Designing an antibody Fv against a fungal cupin protein

Our target is a cupin type-2 domain-containing protein from leotiomyceta: MPESTIIEGSSNGGNTTSQPTATFTGNVYVDLIHKDDQAAIANVTFTPCARTHWHTHGQGQFLKVVAGAGWICDKGSQPRRIKTGDVIWAPAGTTHWHGADDGSILTHLVVGLGNTTWHDAVTDEEYGNKQ

Our starting antibody is: VH: EVKLEESGGGLVQPGGSMKLSCVASGITFSDYHMSWVRQSPEKGLEWVAEIRTKSNDYATHYAASVKGRFTISRDDSKSSVYLQMNNLRPEDTGIYYCTTTKQDYNYFLYWGQGTSLTVSS VL: DIVLTQSPASLAVSLGQRATISCRASESEADLFSNNFNWFQQRPGQPPKLLIYATYKLASGVPARFSGSGSGTDFSLNIHPMEEDDTAMYFCQQQAGPRRTFGGGTKLEIK

Predicted structure:
Amino acid sequence: MPESTIIEGSSNGGNTTSQPTATFTGNVYVDLIHKDDQAAIANVTFTPCARTHWHTHGQGQFLKVVAGAGWICDKGSQPRRIKTGDVIWAPAGTTHWHGADDGSILTHLVVGLGNTTWHDAVTDEEYGNKQ
Amino acid sequence: EVKLEESGGGLVQPGGSMKLSCVASGITFSDYHMSWVRQSPEKGLEWVAEIRTKSNDYATHYAASVKGRFTISRDDSKSSVYLQMNNLRPEDTGIYYCTTTKQDYNYFLYWGQGTSLTVSS
Amino acid sequence: DIVLTQSPASLAVSLGQRATISCRASESEADLFSNNFNWFQQRPGQPPKLLIYATYKLASGVPARFSGSGSGTDFSLNIHPMEEDDTAMYFCQQQAGPRRTFGGGTKLEIK
């Protein structure tokens, strides 16, 4: 019988903070909370100007901004500002990037569903379009 | 039955050029990212280049060792992927495999039998 | 690029026993939404064949005596029980962003 799991906020599910470099630009810190075949749950903190590479979530992605401000950009569209309290739902197959503003950190909770396909880094020119 | 058939390998002198081809059958080719992976006794397996599907704008990616010298391309109407190799060096010698990743997956599933490239004087 | 270091380079295992092959990555890929660690088998004169994807998932047609495990920087391929047909080279492989790297390979044979 499957059961619900309670993960204490202060423990980060027993995980230490990581700093991935292969799929992010700038300094980004990940506090993994939970990961299984269906979903990954984490808090992610971006330093100013830091951002994800372009990526696609096979079954969608939920974001909740818990601190600071930043940007999200769907492929083919202009960047849109996101800030503390905002909730973002990216449907299955959405290709986008997200990250911190040049004047703020960004921390968000993420729930990623399904596989992630990573694409190229977001260039400084592409990031600059946020203006 | 899925089949990938490479061709175009052979002997070439340093500084020369060669174009490899790979024809796929038994799959819906337009759903697959296509890659070249090479193998030599000294370096083992080495991913060389990728070209993604039309829905990914045919984006290309290259290993640092070949960037600027090799160009990957595809023709979905012919179920074919190509590797144009310029300014060849002895270290490019090896067996070149054509291989696939189905869109949204992160593993090489189908492989060809390979075509041999020798770069020497 | 992430460098993958396989060990041992060569391994001889008695029929029916357990073979374990290790692969260490030079960096942890803490990608929240992907699991990009794979294992390949290559018999002499043949192309590589996918065995394990996403660290532990068996590719279609691969028998249950193969298993994979690991996280962070440390990954393993386990074969139990060892059979004659398992004599081959084995390669780990990881994808970080669009780039892929392979381990140096492990030659596995019957003792």

The site combines target strands, notably Thr116 through Asp120, with loops carrying Thr21, Asp37, Lys75 and Asn115. I'll always label antibody residues heavy or light, so unlabelled residues belong to the target. Numbering is sequential along each chain. Every structure and outcome here is a model's prediction, with no laboratory measurement behind it.

1. We begin with heavy p.Asp57Phe, light p.Leu32Met and light p.Tyr56Leu. The original residues, respectively, form a salt bridge with Lys75, rest against Val30 and hydrogen-bond to Asp37. If I had to sum up the prediction, it'd be far worse than the start, which remains our working design. The model cannot place this antibody reliably. Replacing polar partners with hydrophobic groups is a plausible cause, but we can't apportion the damage.

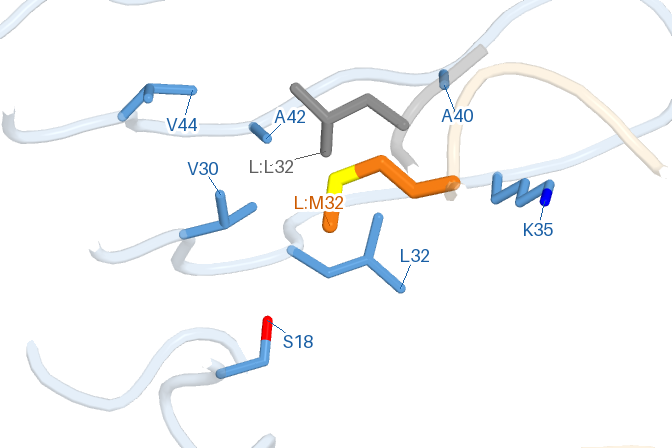
Light p.Leu32Met, old side chain gray and new orange, with target residues including Val30, Leu32 and Lys35 in blue. In every panel, a dashed line is a polar contact in that particular model; the text goes by what most predictions agree on, which may be fewer bonds.

2. Next come heavy p.Asn56Tyr, light p.Leu32Val and light p.Ser34Asn. Heavy Asn56 grazes His119, light Leu32 meets Val30, and the light Ser34 backbone hydrogen-bonds to Lys35. This variant gains predicted affinity and becomes the working design. Heavy Tyr56 lies against Thr117 and His119, while light Val32 keeps Val30 and adds a backbone bond to Lys35. Light Asn34 adds packing against Thr116 and a hydrogen bond to its backbone. Elsewhere, heavy Asn106 bonds to Asn115. Any of these could contribute.

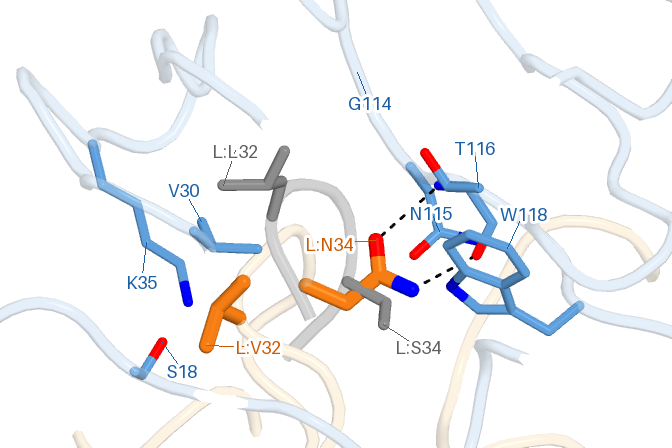
Light p.Leu32Val and p.Ser34Asn, with target Val30, Lys35 and Thr116.

3. Now take heavy p.Tyr56Asn, light p.Asn34Ser and light p.Tyr56Lys. The first two reverse substitutions we just made beside His119 and Thr116, and the third replaces a hydrogen-bond partner of Asp37. Per the model, binding moves downward relative to the working design. Heavy Asn56 and light Lys56 only brush the target, and heavy-chain bonds to Asn115 disappear, although the light backbone gains bonds nearby. Light Ser34 misses the Thr116 backbone, perhaps because serine is too short, which may explain part of the loss.

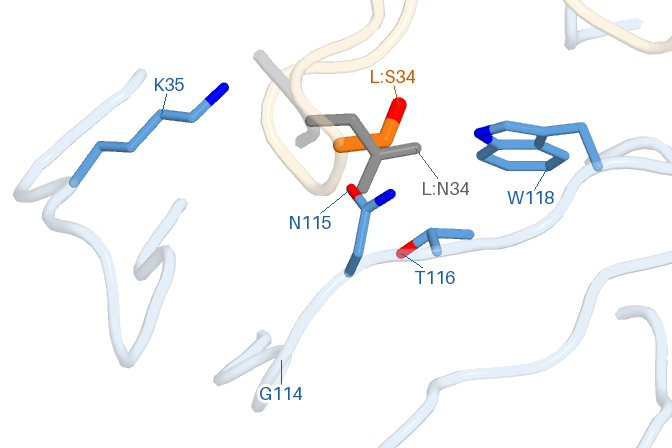
Light p.Asn34Ser, with target Lys35, Asn115 and Thr116.

4. Light p.Glu29Asp shortens a side chain that has no lasting contact. The modeled complex suggests that it tightens binding, so we carry it forward. Light Asp29 touches and hydrogen-bonds to Ser18, while light Phe33 trades Phe24 for Ala40 and His57. The charge is unchanged, so I'd infer that the shorter acid helps the loop settle.

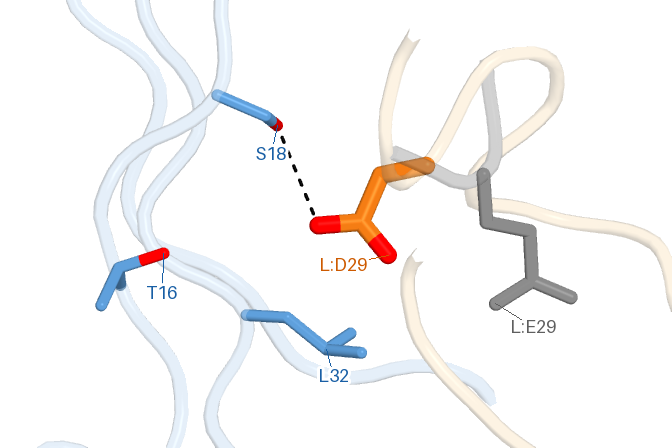
Light p.Glu29Asp, with target Thr16, Ser18 and Leu32, the old binder overlaid on the new pose.

5. Here we pair light p.Tyr56Ser with light p.Pro98Ile. The tyrosine hydrogen-bonds to Asp37, and the proline has no regular partner. In a word, the prediction is better, and both join the working design. Light Ser56 makes no stable contact, but light Ile98 meets His119 and light Glu27 packs against Thr21. Light Asp29 loses its hold on Ser18, as does light Phe33 on Trp118. New packing may outweigh these losses, though neither substitution is tested alone.

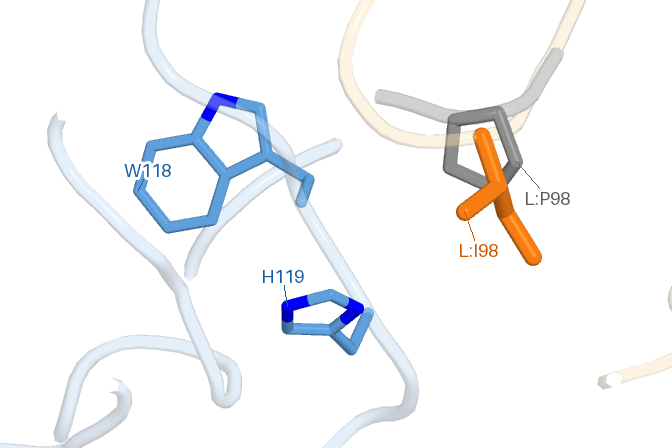
Light p.Pro98Ile, with target Trp118 and His119.

6. Consider heavy p.Ser55Lys, heavy p.Asp104Glu and light p.Ala30Pro. The serine has no consistent contact, the aspartate's backbone bonds to Asn115, and the alanine skims Pro20, Ala22 and Thr23. This variant loses predicted affinity against the working design. The lysine and proline find nothing new, while heavy Glu104 and heavy Asn106 both lack the bonds to Asn115. Disturbing that polar patch may be the cost.

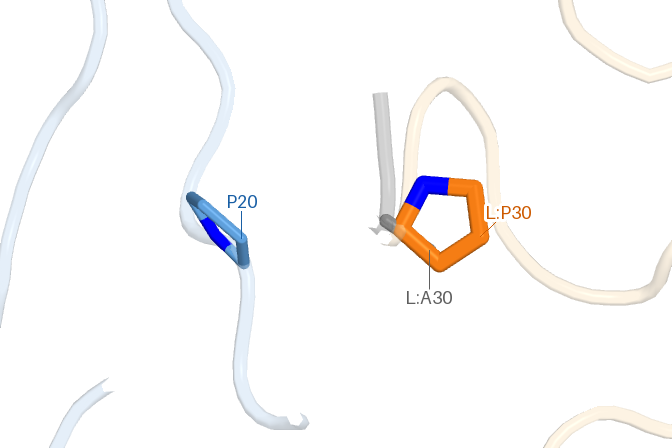
Light p.Ala30Pro, with target Pro20.

7. This design combines heavy p.Asp57Gln, light p.Lys57Gly and light p.Ile98Leu. Beforehand, heavy Asp57 and light Lys57 form salt bridges with Lys75 and Asp37, respectively, and light Ile98 leans on His119. Computed binding falls far below the working design. No trustworthy pose emerges, so we have no new contacts to read. I suspect the loss of complementary charges, although the leucine could also matter.

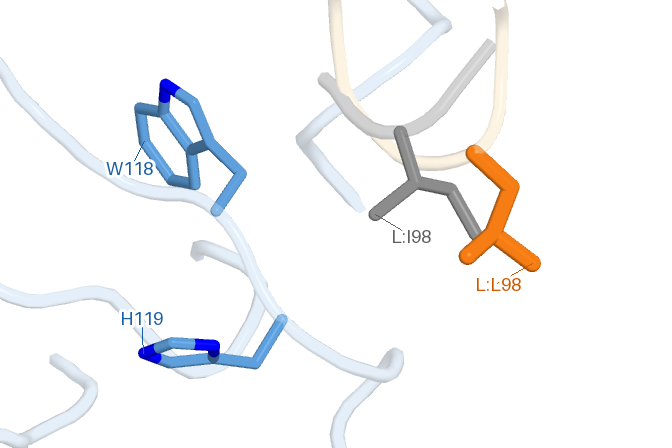
Light p.Ile98Leu, with target Trp118 and His119.

8. We turn to light p.Asn34Gln and light p.Asn35Trp. Light Asn34 bonds to Lys35 and Thr116, packing against the latter, while light Asn35 hardly reaches Lys35. The modeled complex suggests much looser binding than the working design. Glutamine keeps the bonds but loses the packing. Tryptophan spreads over Lys35, Asp36 and Asp37, light Phe33 engages Thr116, and light Val32 leaves Val30. The extra bulk may push the loop into a poorer fit despite its new contacts.

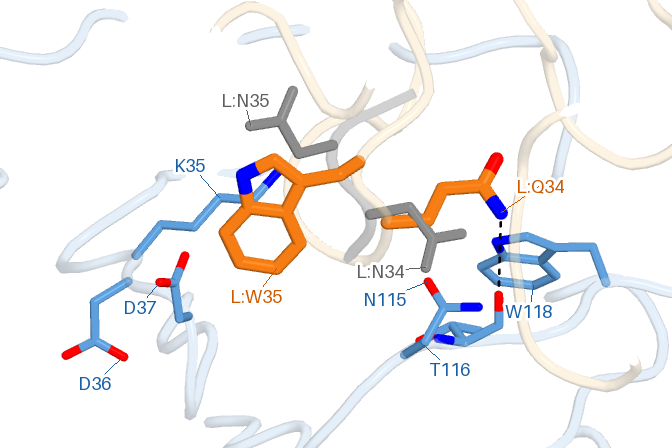
Light p.Asn34Gln and p.Asn35Trp, with target Lys35, Asp36, Asp37 and Thr116.

9. Light p.Gly97Leu changes a residue in faint contact with Ala22, Thr23 and Trp118. If I had to sum up this prediction, it'd be far worse than the working design. Leucine packs against Ala22, but light Glu27 loses its packing with Thr21, and light Val32 with target Leu32. There is probably too little room here, or the loop needs glycine's backbone freedom.

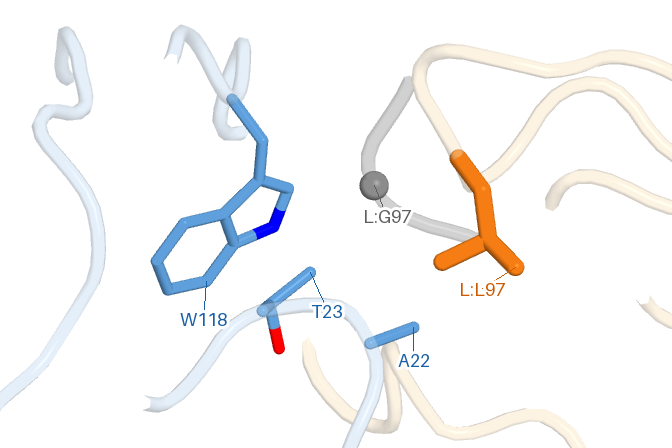
Light p.Gly97Leu, with target Ala22, Thr23 and Trp118.

10. With light p.Asn34Arg, we change only the asparagine that holds Lys35 and Thr116. The variant is predicted to lose a great deal of the working design's affinity. Yet arginine retains those contacts and adds packing against Asn115, while heavy Asn106 loses its bond there. The long, charged side chain may disturb that patch, though the contacts hardly explain so large a drop.

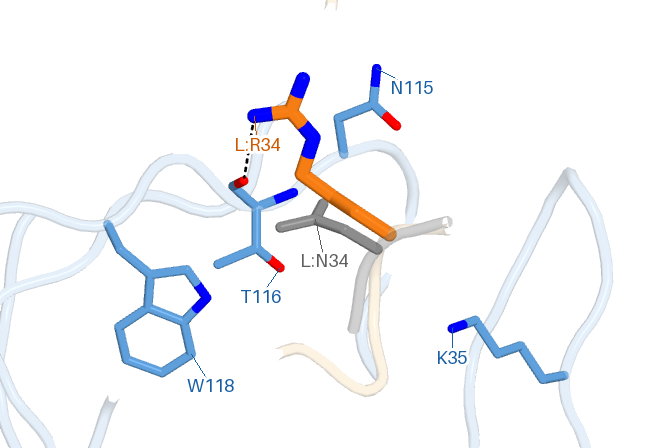
Light p.Asn34Arg, with target Lys35, Asn115 and Thr116.

11. Now the light chain receives p.Glu27Asn, p.Asp31Ser and p.Val32Lys. The glutamate hydrogen-bonds to Thr21 and the aspartate to Trp118, while the valine nestles against target Val30 and Leu32, its backbone bonded to Lys35. Per the model, binding moves sharply downward from the working design. The pose is too uncertain to interpret. Shortening polar side chains and putting a charge against a hydrophobic patch could each be responsible.

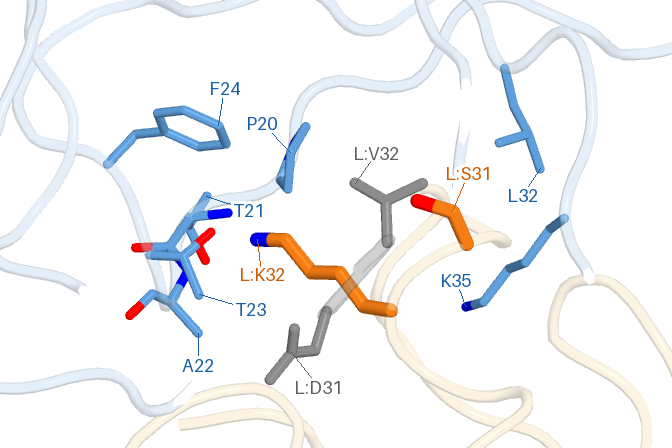
Light p.Val32Lys and p.Asp31Ser, overlaid on the earlier pose, with target Thr21, Leu32 and Lys35.

12. Heavy p.Tyr56Asn, on its own, removes the ring lying against Thr117 and His119. The modeled complex suggests that binding is about unchanged, and the working design keeps its tyrosine. Asparagine only grazes those residues, so the ring's packing appears dispensable. The bond from heavy Asn106 to Asn115 also goes, which cautions us against blaming other losses on that bond alone.

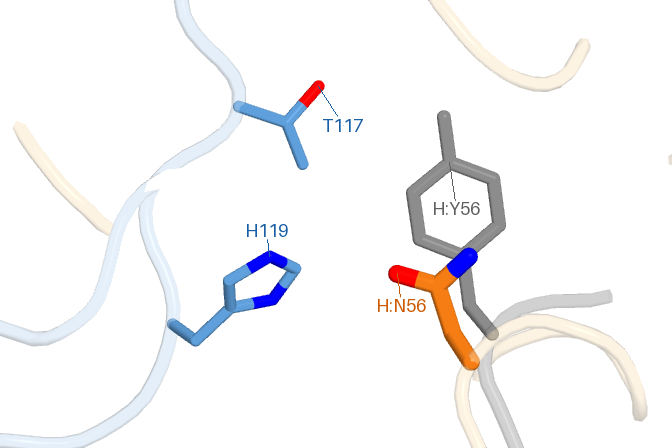
Heavy p.Tyr56Asn, with target Thr117 and His119.

13. Next are light p.Ala30Asp and light p.Asn34Tyr. The alanine skims the Pro20 loop, and the asparagine bonds to Lys35 and Thr116. Summed up briefly, predicted binding is far worse than the working design. Light Asp30 packs against Pro20, but light Tyr34 loses its hydrogen bonds and scarcely meets either partner. The ring likely fits poorly where a small amide sat, though the added charge may contribute.

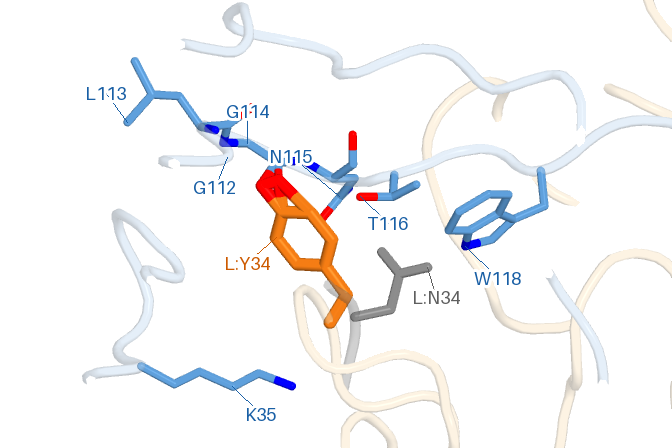
Light p.Asn34Tyr, with target Lys35, Asn115 and Thr116.

14. Take light p.Asp29Phe with light p.Asn34Thr. The aspartate now only brushes target Ser18, Pro20 and Leu32, while the asparagine holds Lys35 and Thr116. This variant loses much of the working design's predicted affinity. Phenylalanine finds no stable partner, and threonine keeps the Lys35 bond and Thr116 packing but misses the Thr116 backbone. Light Asp31 also releases Trp118, and light Val32 leaves target Leu32, suggesting a wider disturbance of the loop.

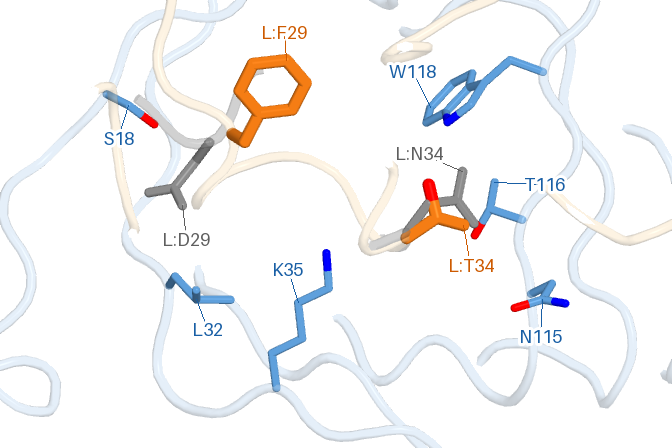
Light p.Asn34Thr and p.Asp29Phe, with target Ser18, Lys35 and Thr116.

15. Here the light chain carries p.Val32Ile, p.Phe33Met and p.Gly97Gln. The valine meets target Val30, Leu32 and Lys35, the phenylalanine sits against Ala40, His57 and Val110, and the glycine skims Ala22, Thr23 and Trp118. Modeled binding moves steeply downward from the working design, with no dependable pose. Losing the aromatic ring or crowding the glycine's position could explain it, but the effects are entangled.

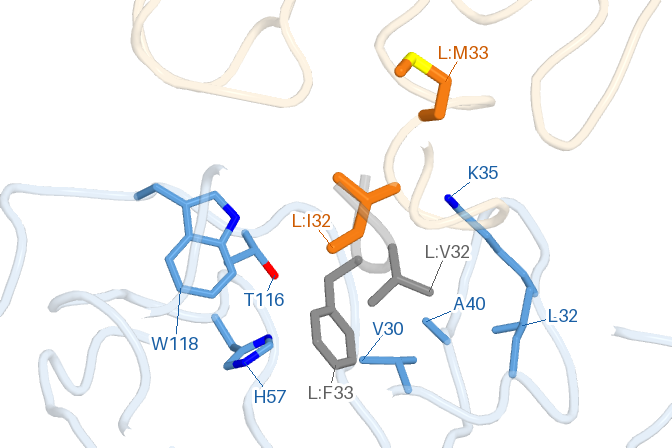
Light p.Phe33Met and p.Val32Ile, overlaid on the earlier pose, with target Val30, Ala40 and His57.

The best overall is design 5, predicted to bind far better than the start, with a confidently modeled interface. It carries heavy p.Asn56Tyr and light p.Glu29Asp, p.Leu32Val, p.Ser34Asn, p.Tyr56Ser and p.Pro98Ile.

Its sequence is: VH: EVKLEESGGGLVQPGGSMKLSCVASGITFSDYHMSWVRQSPEKGLEWVAEIRTKSYDYATHYAASVKGRFTISRDDSKSSVYLQMNNLRPEDTGIYYCTTTKQDYNYFLYWGQGTSLTVSS VL: DIVLTQSPASLAVSLGQRATISCRASESDADVFNNNFNWFQQRPGQPPKLLIYATSKLASGVPARFSGSGSGTDFSLNIHPMEEDDTAMYFCQQQAGIRRTFGGGTKLEIK

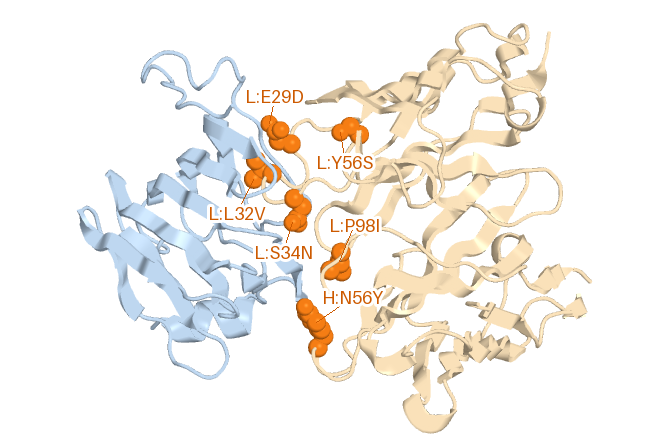
The final complex, target pale blue and binder pale orange, with side chains that differ from the start as orange spheres.

So what does this target want? The predictions favor a closely fitted light CDR1 loop. That means hydrophobic light Val32 against target Val30 and Leu32, aromatic light Phe33 against Ala40, His57 and Val110, and a small amide, light Asn34, reaching the Thr116 backbone. Around them, light Glu27 and light Asp31 hydrogen-bond to Thr21 and Trp118. Aspartate at light position 29 is the only gain isolated by a single substitution.

Beyond that loop, the favored designs keep the salt bridges from heavy Asp57 to Lys75 and light Lys57 to Asp37, though neither is tested alone. Polar heavy Arg52 and heavy His61 engage Trp118 through Asp120, heavy Asp104 and heavy Asn106 meet Asn115, and hydrophobic light Ile98 covers His119. Tyrosine appears optional at position 56 of either chain.

The predictions argue against bulk at light Gly97, replacing light Asn34, and stripping away several polar partners at once. Above all, they warn against a larger side chain that gains contacts of its own while its neighbors lose theirs.